Side-chain changes in a minibinder against an HTH cro/C1-type protein

The target was an HTH cro/C1-type domain-containing protein from Bacillales.

Target sequence: MGKIKSNLHILMGEKKIRSINQLSKDTGISRPTLTRIYNDQSDRIEFETIYKLCNFFECSIGELFTIVEDDQE

Starting minibinder sequence: MSLEEALERLVNASPEEFTKAQFEAARAANDDGSPLKYKRAMYIIVRADAAYVDKSVPSPEERHRRAVREARRLYREYKEEMRRLQ

Structure prediction before any mutation:
Amino acid sequence: MGKIKSNLHILMGEKKIRSINQLSKDTGISRPTLTRIYNDQSDRIEFETIYKLCNFFECSIGELFTIVEDDQE
Amino acid sequence: MSLEEALERLVNASPEEFTKAQFEAARAANDDGSPLKYKRAMYIIVRADAAYVDKSVPSPEERHRRAVREARRLYREYKEEMRRLQ
């Protein structure tokens, strides 16, 4: 099964949000939480965090995240 | 709503209900508490949404049909896995 990775860096670039601190201020999501998502270090992401990010970026769950398949063969 | 009820709604969702069903499934996965069920459910949601937003398919109706087909296939695999773990 592939790994879920965030597109947070792409979405931030599109909205010209330059830092996790600014995103935290704009969304109300804690800096540690956003940092973990940004660096693909979260095993579980709270639903409210997913909802806030999708609303803020005006995107779907599949635009917020992507599946990266294992490339072995 | 249980995770399984939310996933059932997702695989039967109309075009108008699909996005709401996805968020309800994500909420239910989060509330369930099982790390395995969370990972499997989020995989279903993200894979189905990739089909739902695939701009190479110009028809919104076909995008929805493909999204539901993918969600249904993955949900069948989920149910088989859960039965094996009983």
């Amino acid at each position: 099964m592939g790994k879920i990775k965030s597109n947070l860096h792409i979405l931030m670039g599109e909205k010209k949000i330059r830092s996790i601190n600014q995103l935290s201020k704009d969304t109300g999501i804690s800096r540690p939480t956003l940092t973990r998502i940004y660096n693909d270090q979260s095993d579980r992401i709270e639903f409210e965090t997913i909802y806030k990010l999708c609303n803020f970026f005006e995107c779907s769950i599949g635009e917020l995240f992507t599946i990266v398949e294992d490339d072995q063969e | 709503m249980s995770l399984e009820e939310a996933l059932e709604r997702l695989v039967n969702a109309s075009p108008e209900e699909f996005t709401k069903a996805q968020f309800e499934a994500a909420r239910a996965a989060n509330d369930d508490g099982s790390p395995l069920k969370y990972k499997r459910a989020m995989y279903i949601i993200v894979r189905a949404d990739a089909a739902y937003v695939d701009k190479s398919v110009p028809s919104p109706e076909e995008r929805h049909r493909r999204a539901v087909r993918e969600a249904r296939r993955l949900y069948r695999e989920y149910k088989e896995e859960m039965r094996r773990l009983q």

None of these binders was made or assayed, so every structure and binding outcome is a computed prediction.

The first candidate, Arg27Lys, greatly reduced predicted binding. Arg27, in the binder's second helix, had rested against target Phe47, and with lysine there the binder could not be placed reliably. Lysine keeps the positive charge but lacks the flat guanidinium group that can lie against a ring, which may have mattered in this sequence. The starting design remained the parent, meaning the best design so far, on which the next change was made.

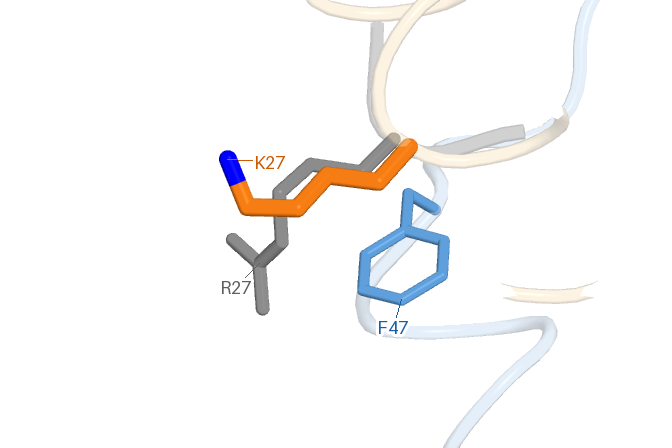
Arg27Lys beside target Phe47, with the old side chain in gray, the new one in orange and the target in blue. The close-ups each come from a single predicted structure, whose polar contacts are dashed; the text follows the consensus of the predictions, so the two can differ.

Met42Pro was expected to hurt binding severely. Met42, in the binder's third helix, had only grazed target Ile4, Ile50 and Ile61, yet replacing it left no dependable model of the complex. Proline cannot donate a backbone hydrogen bond, so the likely cause was damage to the helix.

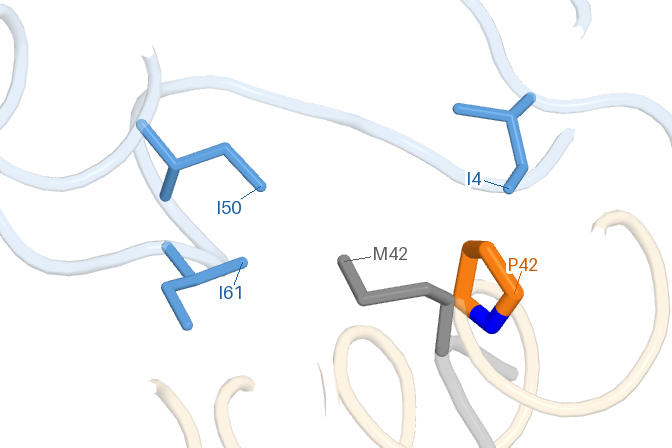
Met42Pro with target Ile4, Ile50 and Ile61.

Asp49Ser improved predicted binding and became the parent. In the third helix, Asp49 had touched target Gly62 and hydrogen-bonded to its backbone and to target Ser60. Serine lay against target Ile61 instead. Binder Gln22 gained packing and a backbone hydrogen bond with that isoleucine, and binder Val53 reached target Glu63, although binder Gly33 lost a backbone bond to target Arg44. A small, neutral residue may have let the helices settle better near an acidic part of the target.

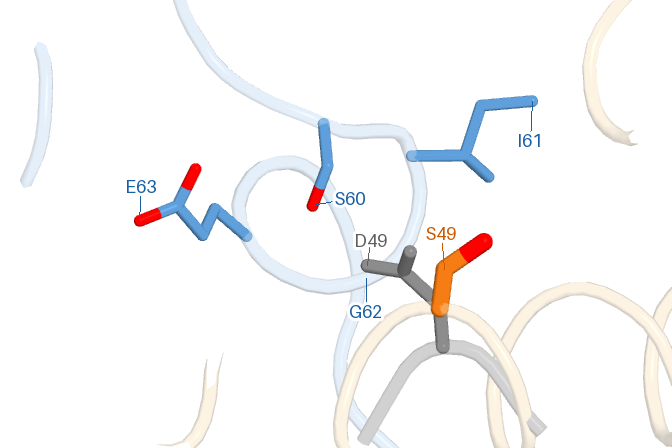
Asp49Ser beside target Ser60, Ile61, Gly62 and Glu63.

With Phe23Met, predicted binding was essentially unchanged, and the parent was kept. Phe23, in the second helix, had covered target Phe47, Tyr51, Cys54 and Ile61. Methionine reached all but Cys54, while binder Asn30 and Ser49 gained hydrogen bonds to the target backbone. A flexible hydrophobic chain seemed an adequate substitute for the ring on this nonpolar patch.

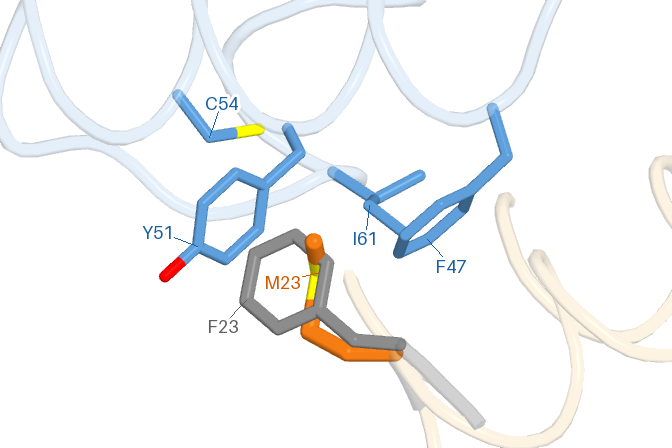
Phe23Met among target Phe47, Tyr51, Cys54 and Ile61.

Arg27Leu + Asn30Asp + Tyr38Gly was predicted to impair binding greatly. In this parent, Arg27 touched target Phe47 and formed a salt bridge with Glu48. Binder Asn30 and Tyr38 both hydrogen-bonded to the backbone of target Ile45 and contacted its neighbors. The candidate yielded no trustworthy bound structure. It removed a positive charge, added a negative one and put flexible glycine in a helix, and any of these could have been responsible.

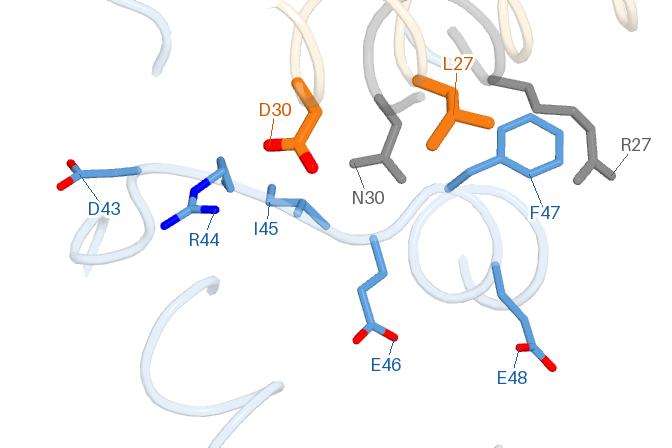
Asn30Asp and Arg27Leu along the target stretch from Asp43 to Glu48.

Ser34Gln + Pro35Trp left predicted binding about the same and was not retained. At loop position 34, glutamine brushed target Arg44 just as serine had. At the start of the third helix, tryptophan lay against target Asp43 and Arg44, where proline had hardly reached Arg44. Covering more of these charged residues brought no evident net benefit.

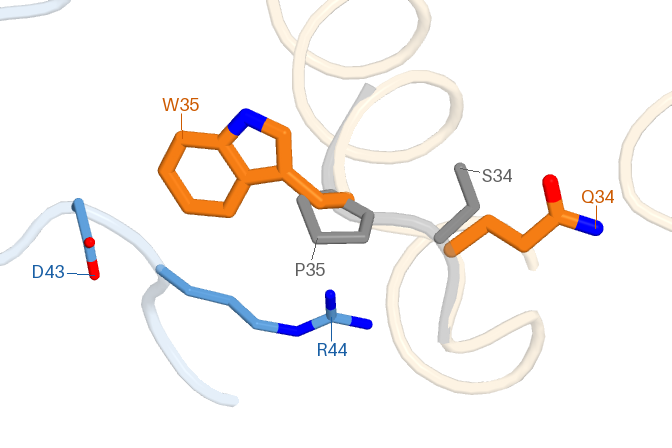
Pro35Trp and Ser34Gln near target Asp43 and Arg44.

Arg27Ser sharply reduced predicted binding. Serine still touched target Phe47, but the salt bridge to target Glu48 disappeared, and binder Gln22 lost its hold on target Ile61. Position 27 may have needed length, positive charge or both, although the earlier lysine result showed that these were not always enough.

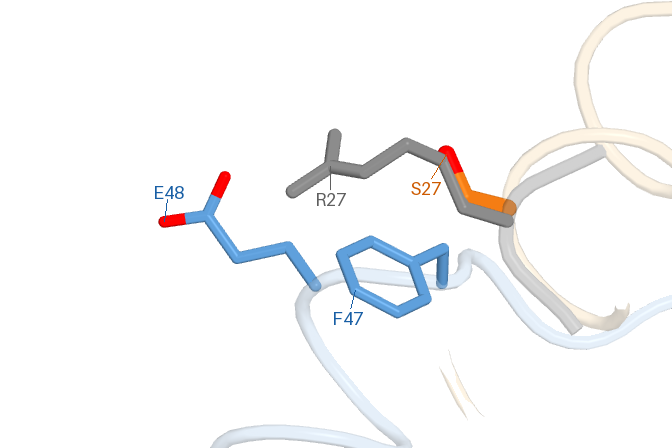
Arg27Ser with target Phe47 and Glu48.

Val53Lys was expected to hurt binding. Valine, in the third helix, had sat against target Glu63. Lysine could in principle pair with that glutamate, but it only skimmed Glu63 and Ser60. Binder Ser49 gained hydrogen bonds, while binder Gln22 parted from target Ile61. Compact packing appeared to be worth more here than an unpaired charge.

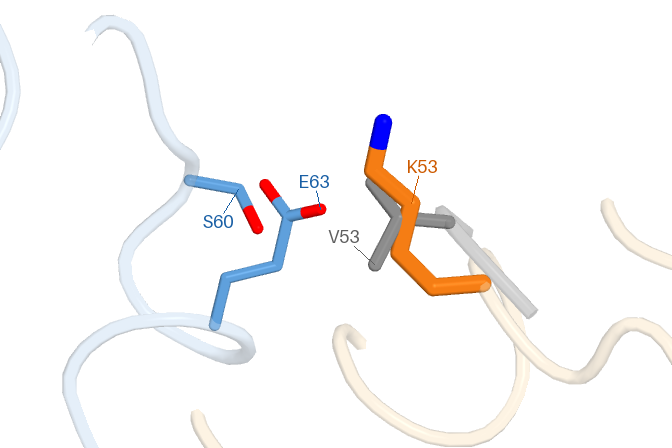
Val53Lys near target Ser60 and Glu63.

Gly33Ser + Arg40Phe was expected to help binding, and both changes joined Asp49Ser in the parent. Loop residue 33 still made only glancing contact with target Arg44, and residue 40, in the third helix, still leaned on target Met1. The new contacts lay nearby: the backbones of binder Ala29 and Asp32 hydrogen-bonded to target Arg44, and binder Asn30 bonded to the backbone of target Phe47. Serine may have steadied the loop, or phenylalanine may have better suited the nonpolar methionine, but neither change was tried alone.

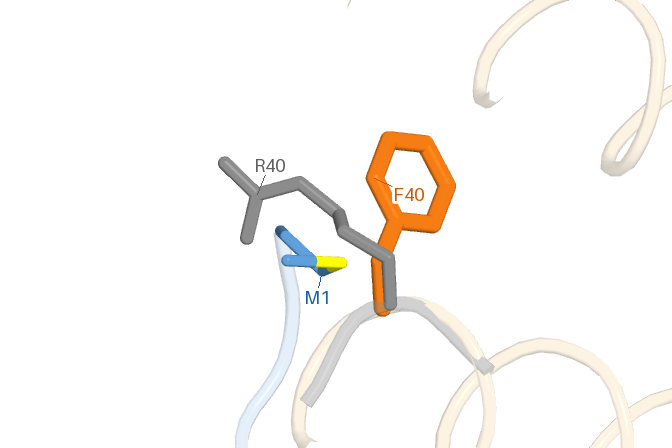
Arg40Phe beside target Met1.

Predicted binding was greatly reduced by Val46Phe. Valine, in the third helix, had fitted against the target strand at Phe65, Thr66 and Ile67. With phenylalanine, the binder's position on the target became uncertain. Both residues are hydrophobic, so the probable difficulty was a lack of room for the ring.

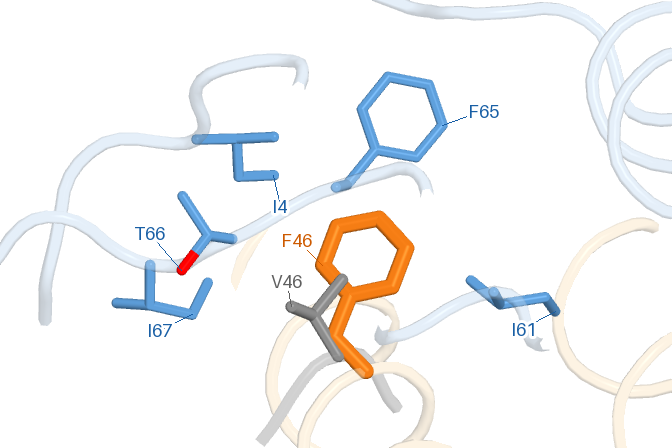
Val46Phe with target Ile4, Ile61, Phe65, Thr66 and Ile67.

Asn30Ser + Phe40Arg made no appreciable difference to predicted binding, and the parent stayed. Ser30 kept the hydrogen bonds to target Arg44 and the Phe47 backbone, adding one to the Ile45 backbone while losing contact with Glu46. The restored Arg40 touched target Met1 as phenylalanine had. Serine seemed able to do asparagine's polar job, and Phe40 seemed dispensable, though opposing effects could have cancelled.

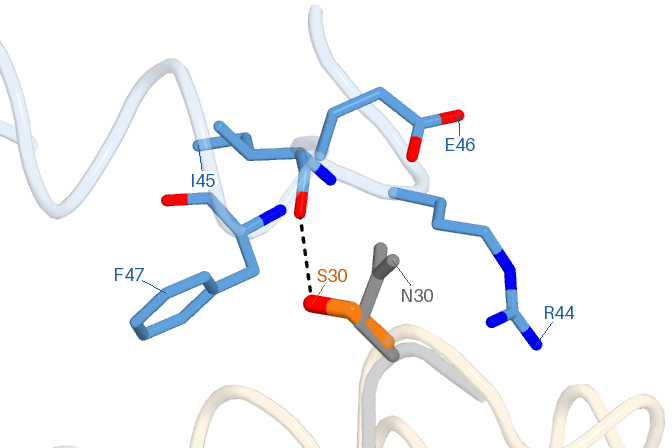
Asn30Ser beside target Arg44, Ile45, Glu46 and Phe47.

Thr19Glu + Gln22Val + Arg27Lys was predicted to improve binding, and all three second-helix changes were carried into the parent. Glu19 just reached target Ser60, whereas threonine had had no consistent partner. Val22 gave up glutamine's hydrogen bond to the backbone of target Ile61 but stayed against that residue, a reasonable pairing of hydrophobic side chains. Lys27 rested on target Phe47 as arginine had. Arg27Lys alone had been very damaging in the starting design, so its effect apparently depended on the surrounding sequence. The contacts did not explain that difference or single out the source of the gain.

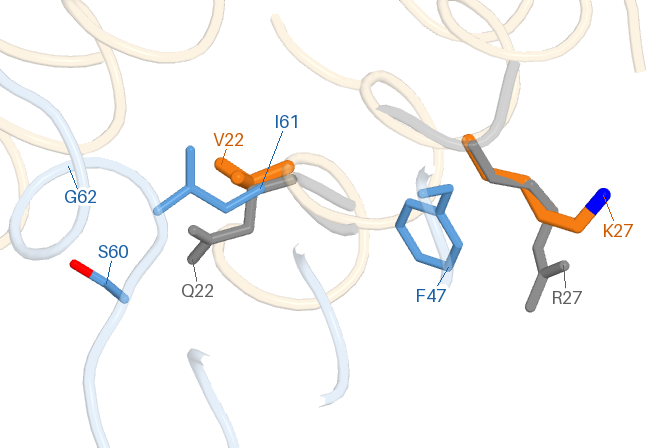
Gln22Val and Arg27Lys with target Phe47, Ser60, Ile61 and Gly62.

Tyr38Glu reduced predicted binding. Tyrosine, in the third helix, had lain against target Arg44 and hydrogen-bonded to the Ile45 backbone. Glutamate stayed against Arg44 and formed a salt bridge with it, but the Ile45 bond vanished, as did the backbone bond from binder Asp32 to Arg44. The new charge pair apparently did not repay those losses.

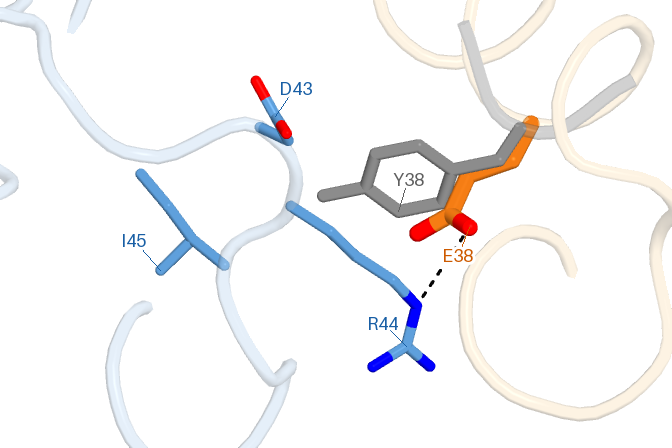
Tyr38Glu near target Asp43, Arg44 and Ile45.

For Phe23Met + Asn30Ser + Arg47Ala, predicted binding was about unchanged, and the candidate was set aside. Met23 again missed target Cys54, and Ser30 kept hydrogen bonds to target Arg44 and Phe47 but let go of Ile45 and Glu46. In the third helix, binder Arg47 had contacted target Ile67 and formed a salt bridge with Glu69. Alanine scarcely reached Ile67, and binder Tyr43 also lost its bond to Glu69. These polar links near the target's C terminus therefore seemed to contribute little, at least in this combination.

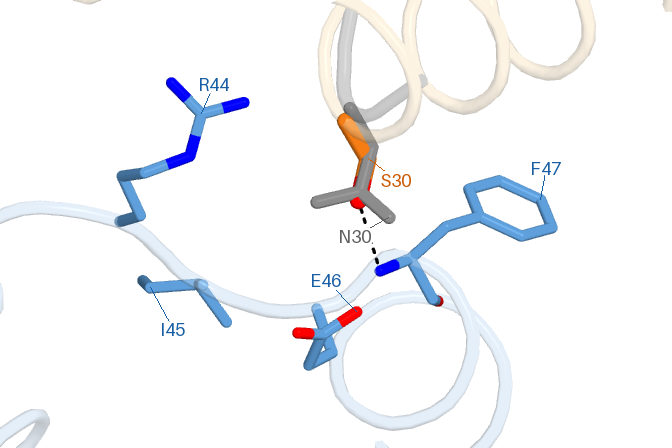
Asn30Ser with the target segment from Arg44 to Phe47.

Phe23Arg + Phe40Gln was expected to hurt binding greatly. Arg23 kept contact with target Phe47 and found a hydrogen bond to Asn55, but abandoned Tyr51, Cys54 and Ile61. Gln40 still touched target Met1. Putting a charge on the hydrophobic patch was the likelier cause, though the two changes were not separated.

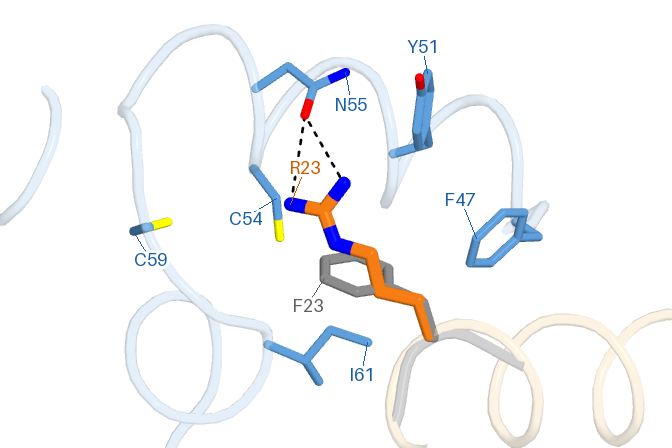
Phe23Arg among target Phe47, Tyr51, Cys54, Asn55, Cys59 and Ile61.

Tyr38His was predicted to impair binding. Histidine kept a ring against target Arg44 but lacked tyrosine's hydrogen bond to the Ile45 backbone. Glutamate had lost the same bond, which suggested that the long reach of the tyrosine hydroxyl mattered here.

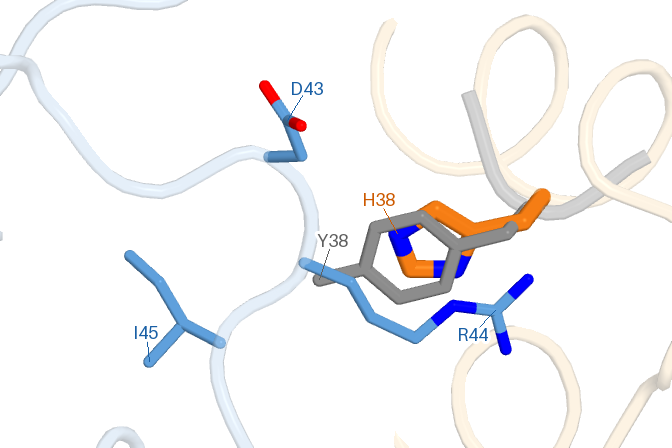
Tyr38His beside target Asp43, Arg44 and Ile45.

With Asn30Leu, predicted binding was strongly reduced. Leucine, at the end of the second helix, retained the backbone bond to target Arg44 and contacted Arg44 and Phe47. Its nonpolar side chain could not replace asparagine's hydrogen bonds to the Ile45 and Phe47 backbone, and binder Tyr38 lost its Ile45 bond too. Leucine probably covered polar backbone groups without satisfying them, whereas serine had still offered a partner.

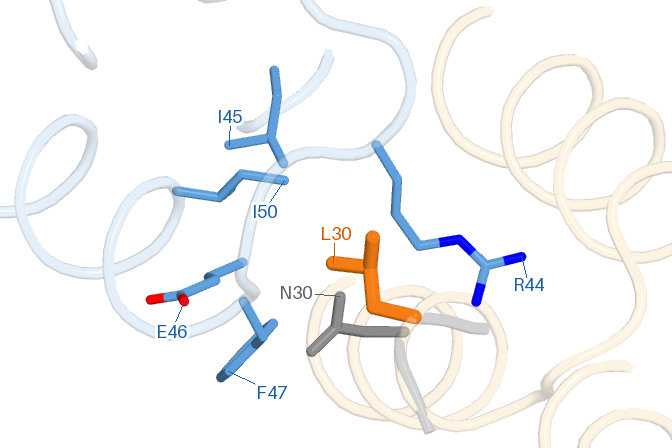
Asn30Leu with target Arg44, Ile45, Glu46, Phe47 and Ile50.

Pro35Trp + Phe40Met + Tyr43Leu reduced predicted binding. Trp35 only brushed target Asp43 and Arg44, adding little to proline's faint contact, and Met40 remained on target Met1. In the third helix, Leu43 kept tyrosine's contacts with target Met1, Gly2 and Ile67 and added Ile4, but lost the hydrogen bond to Glu69. That bond had been lost before without evident cost, so the missing aromatic rings may have mattered more, although no single change could be blamed.

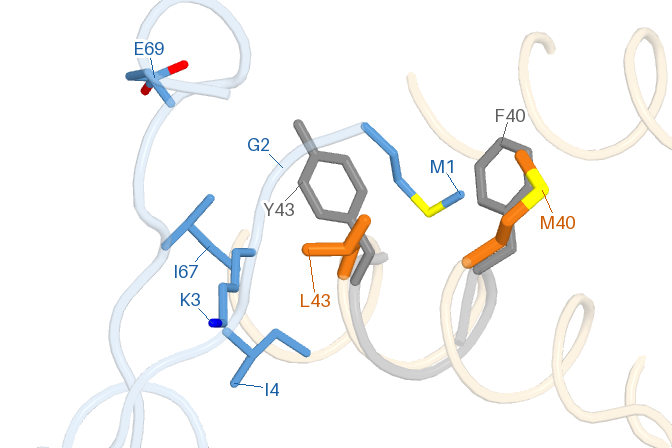
Tyr43Leu and Phe40Met with target Met1, Gly2, Lys3, Ile4, Ile67 and Glu69.

The best design carried Thr19Glu + Gln22Val + Arg27Lys + Gly33Ser + Arg40Phe + Asp49Ser. Its predicted binding was greatly improved over the start, and its interface was modelled with confidence.

Final minibinder sequence: MSLEEALERLVNASPEEFEKAVFEAAKAANDDSSPLKYKFAMYIIVRASAAYVDKSVPSPEERHRRAVREARRLYREYKEEMRRLQ

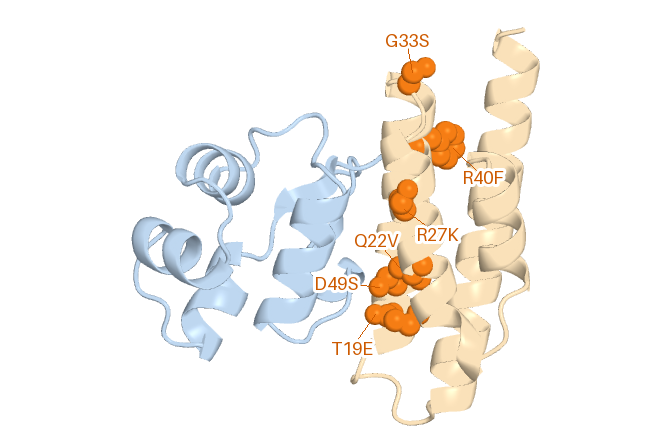
The whole final complex, with the target in pale blue, the binder in pale orange and the side chains that differ from the start as orange spheres.

Overall, the predictions favored well-fitted hydrophobic contacts alongside hydrogen bonds to the target's backbone. Binder position 23 suited phenylalanine or methionine over target Phe47, Tyr51 and Ile61. Compact valines served at binder position 46 against the target strand and at 53 against target Glu63, and valine at 22 was part of a favorable combination. Along target Arg44 to Phe47, the predictions favored a small hydrogen-bonding residue at binder position 30, asparagine or apparently serine, and tyrosine at 38. Position 27 did best with a long, positive side chain on target Phe47, although lysine worked only in the later sequence. At 49, small neutral serine was preferred to aspartate.

The predictions argued against proline within the third helix at 42, bulk at 46, leucine at 30, serine at 27, lysine at 53 and probably a charge at 23. They also disfavored giving up the hydrogen bond from binder Tyr38 to the target backbone, even in exchange for a salt bridge.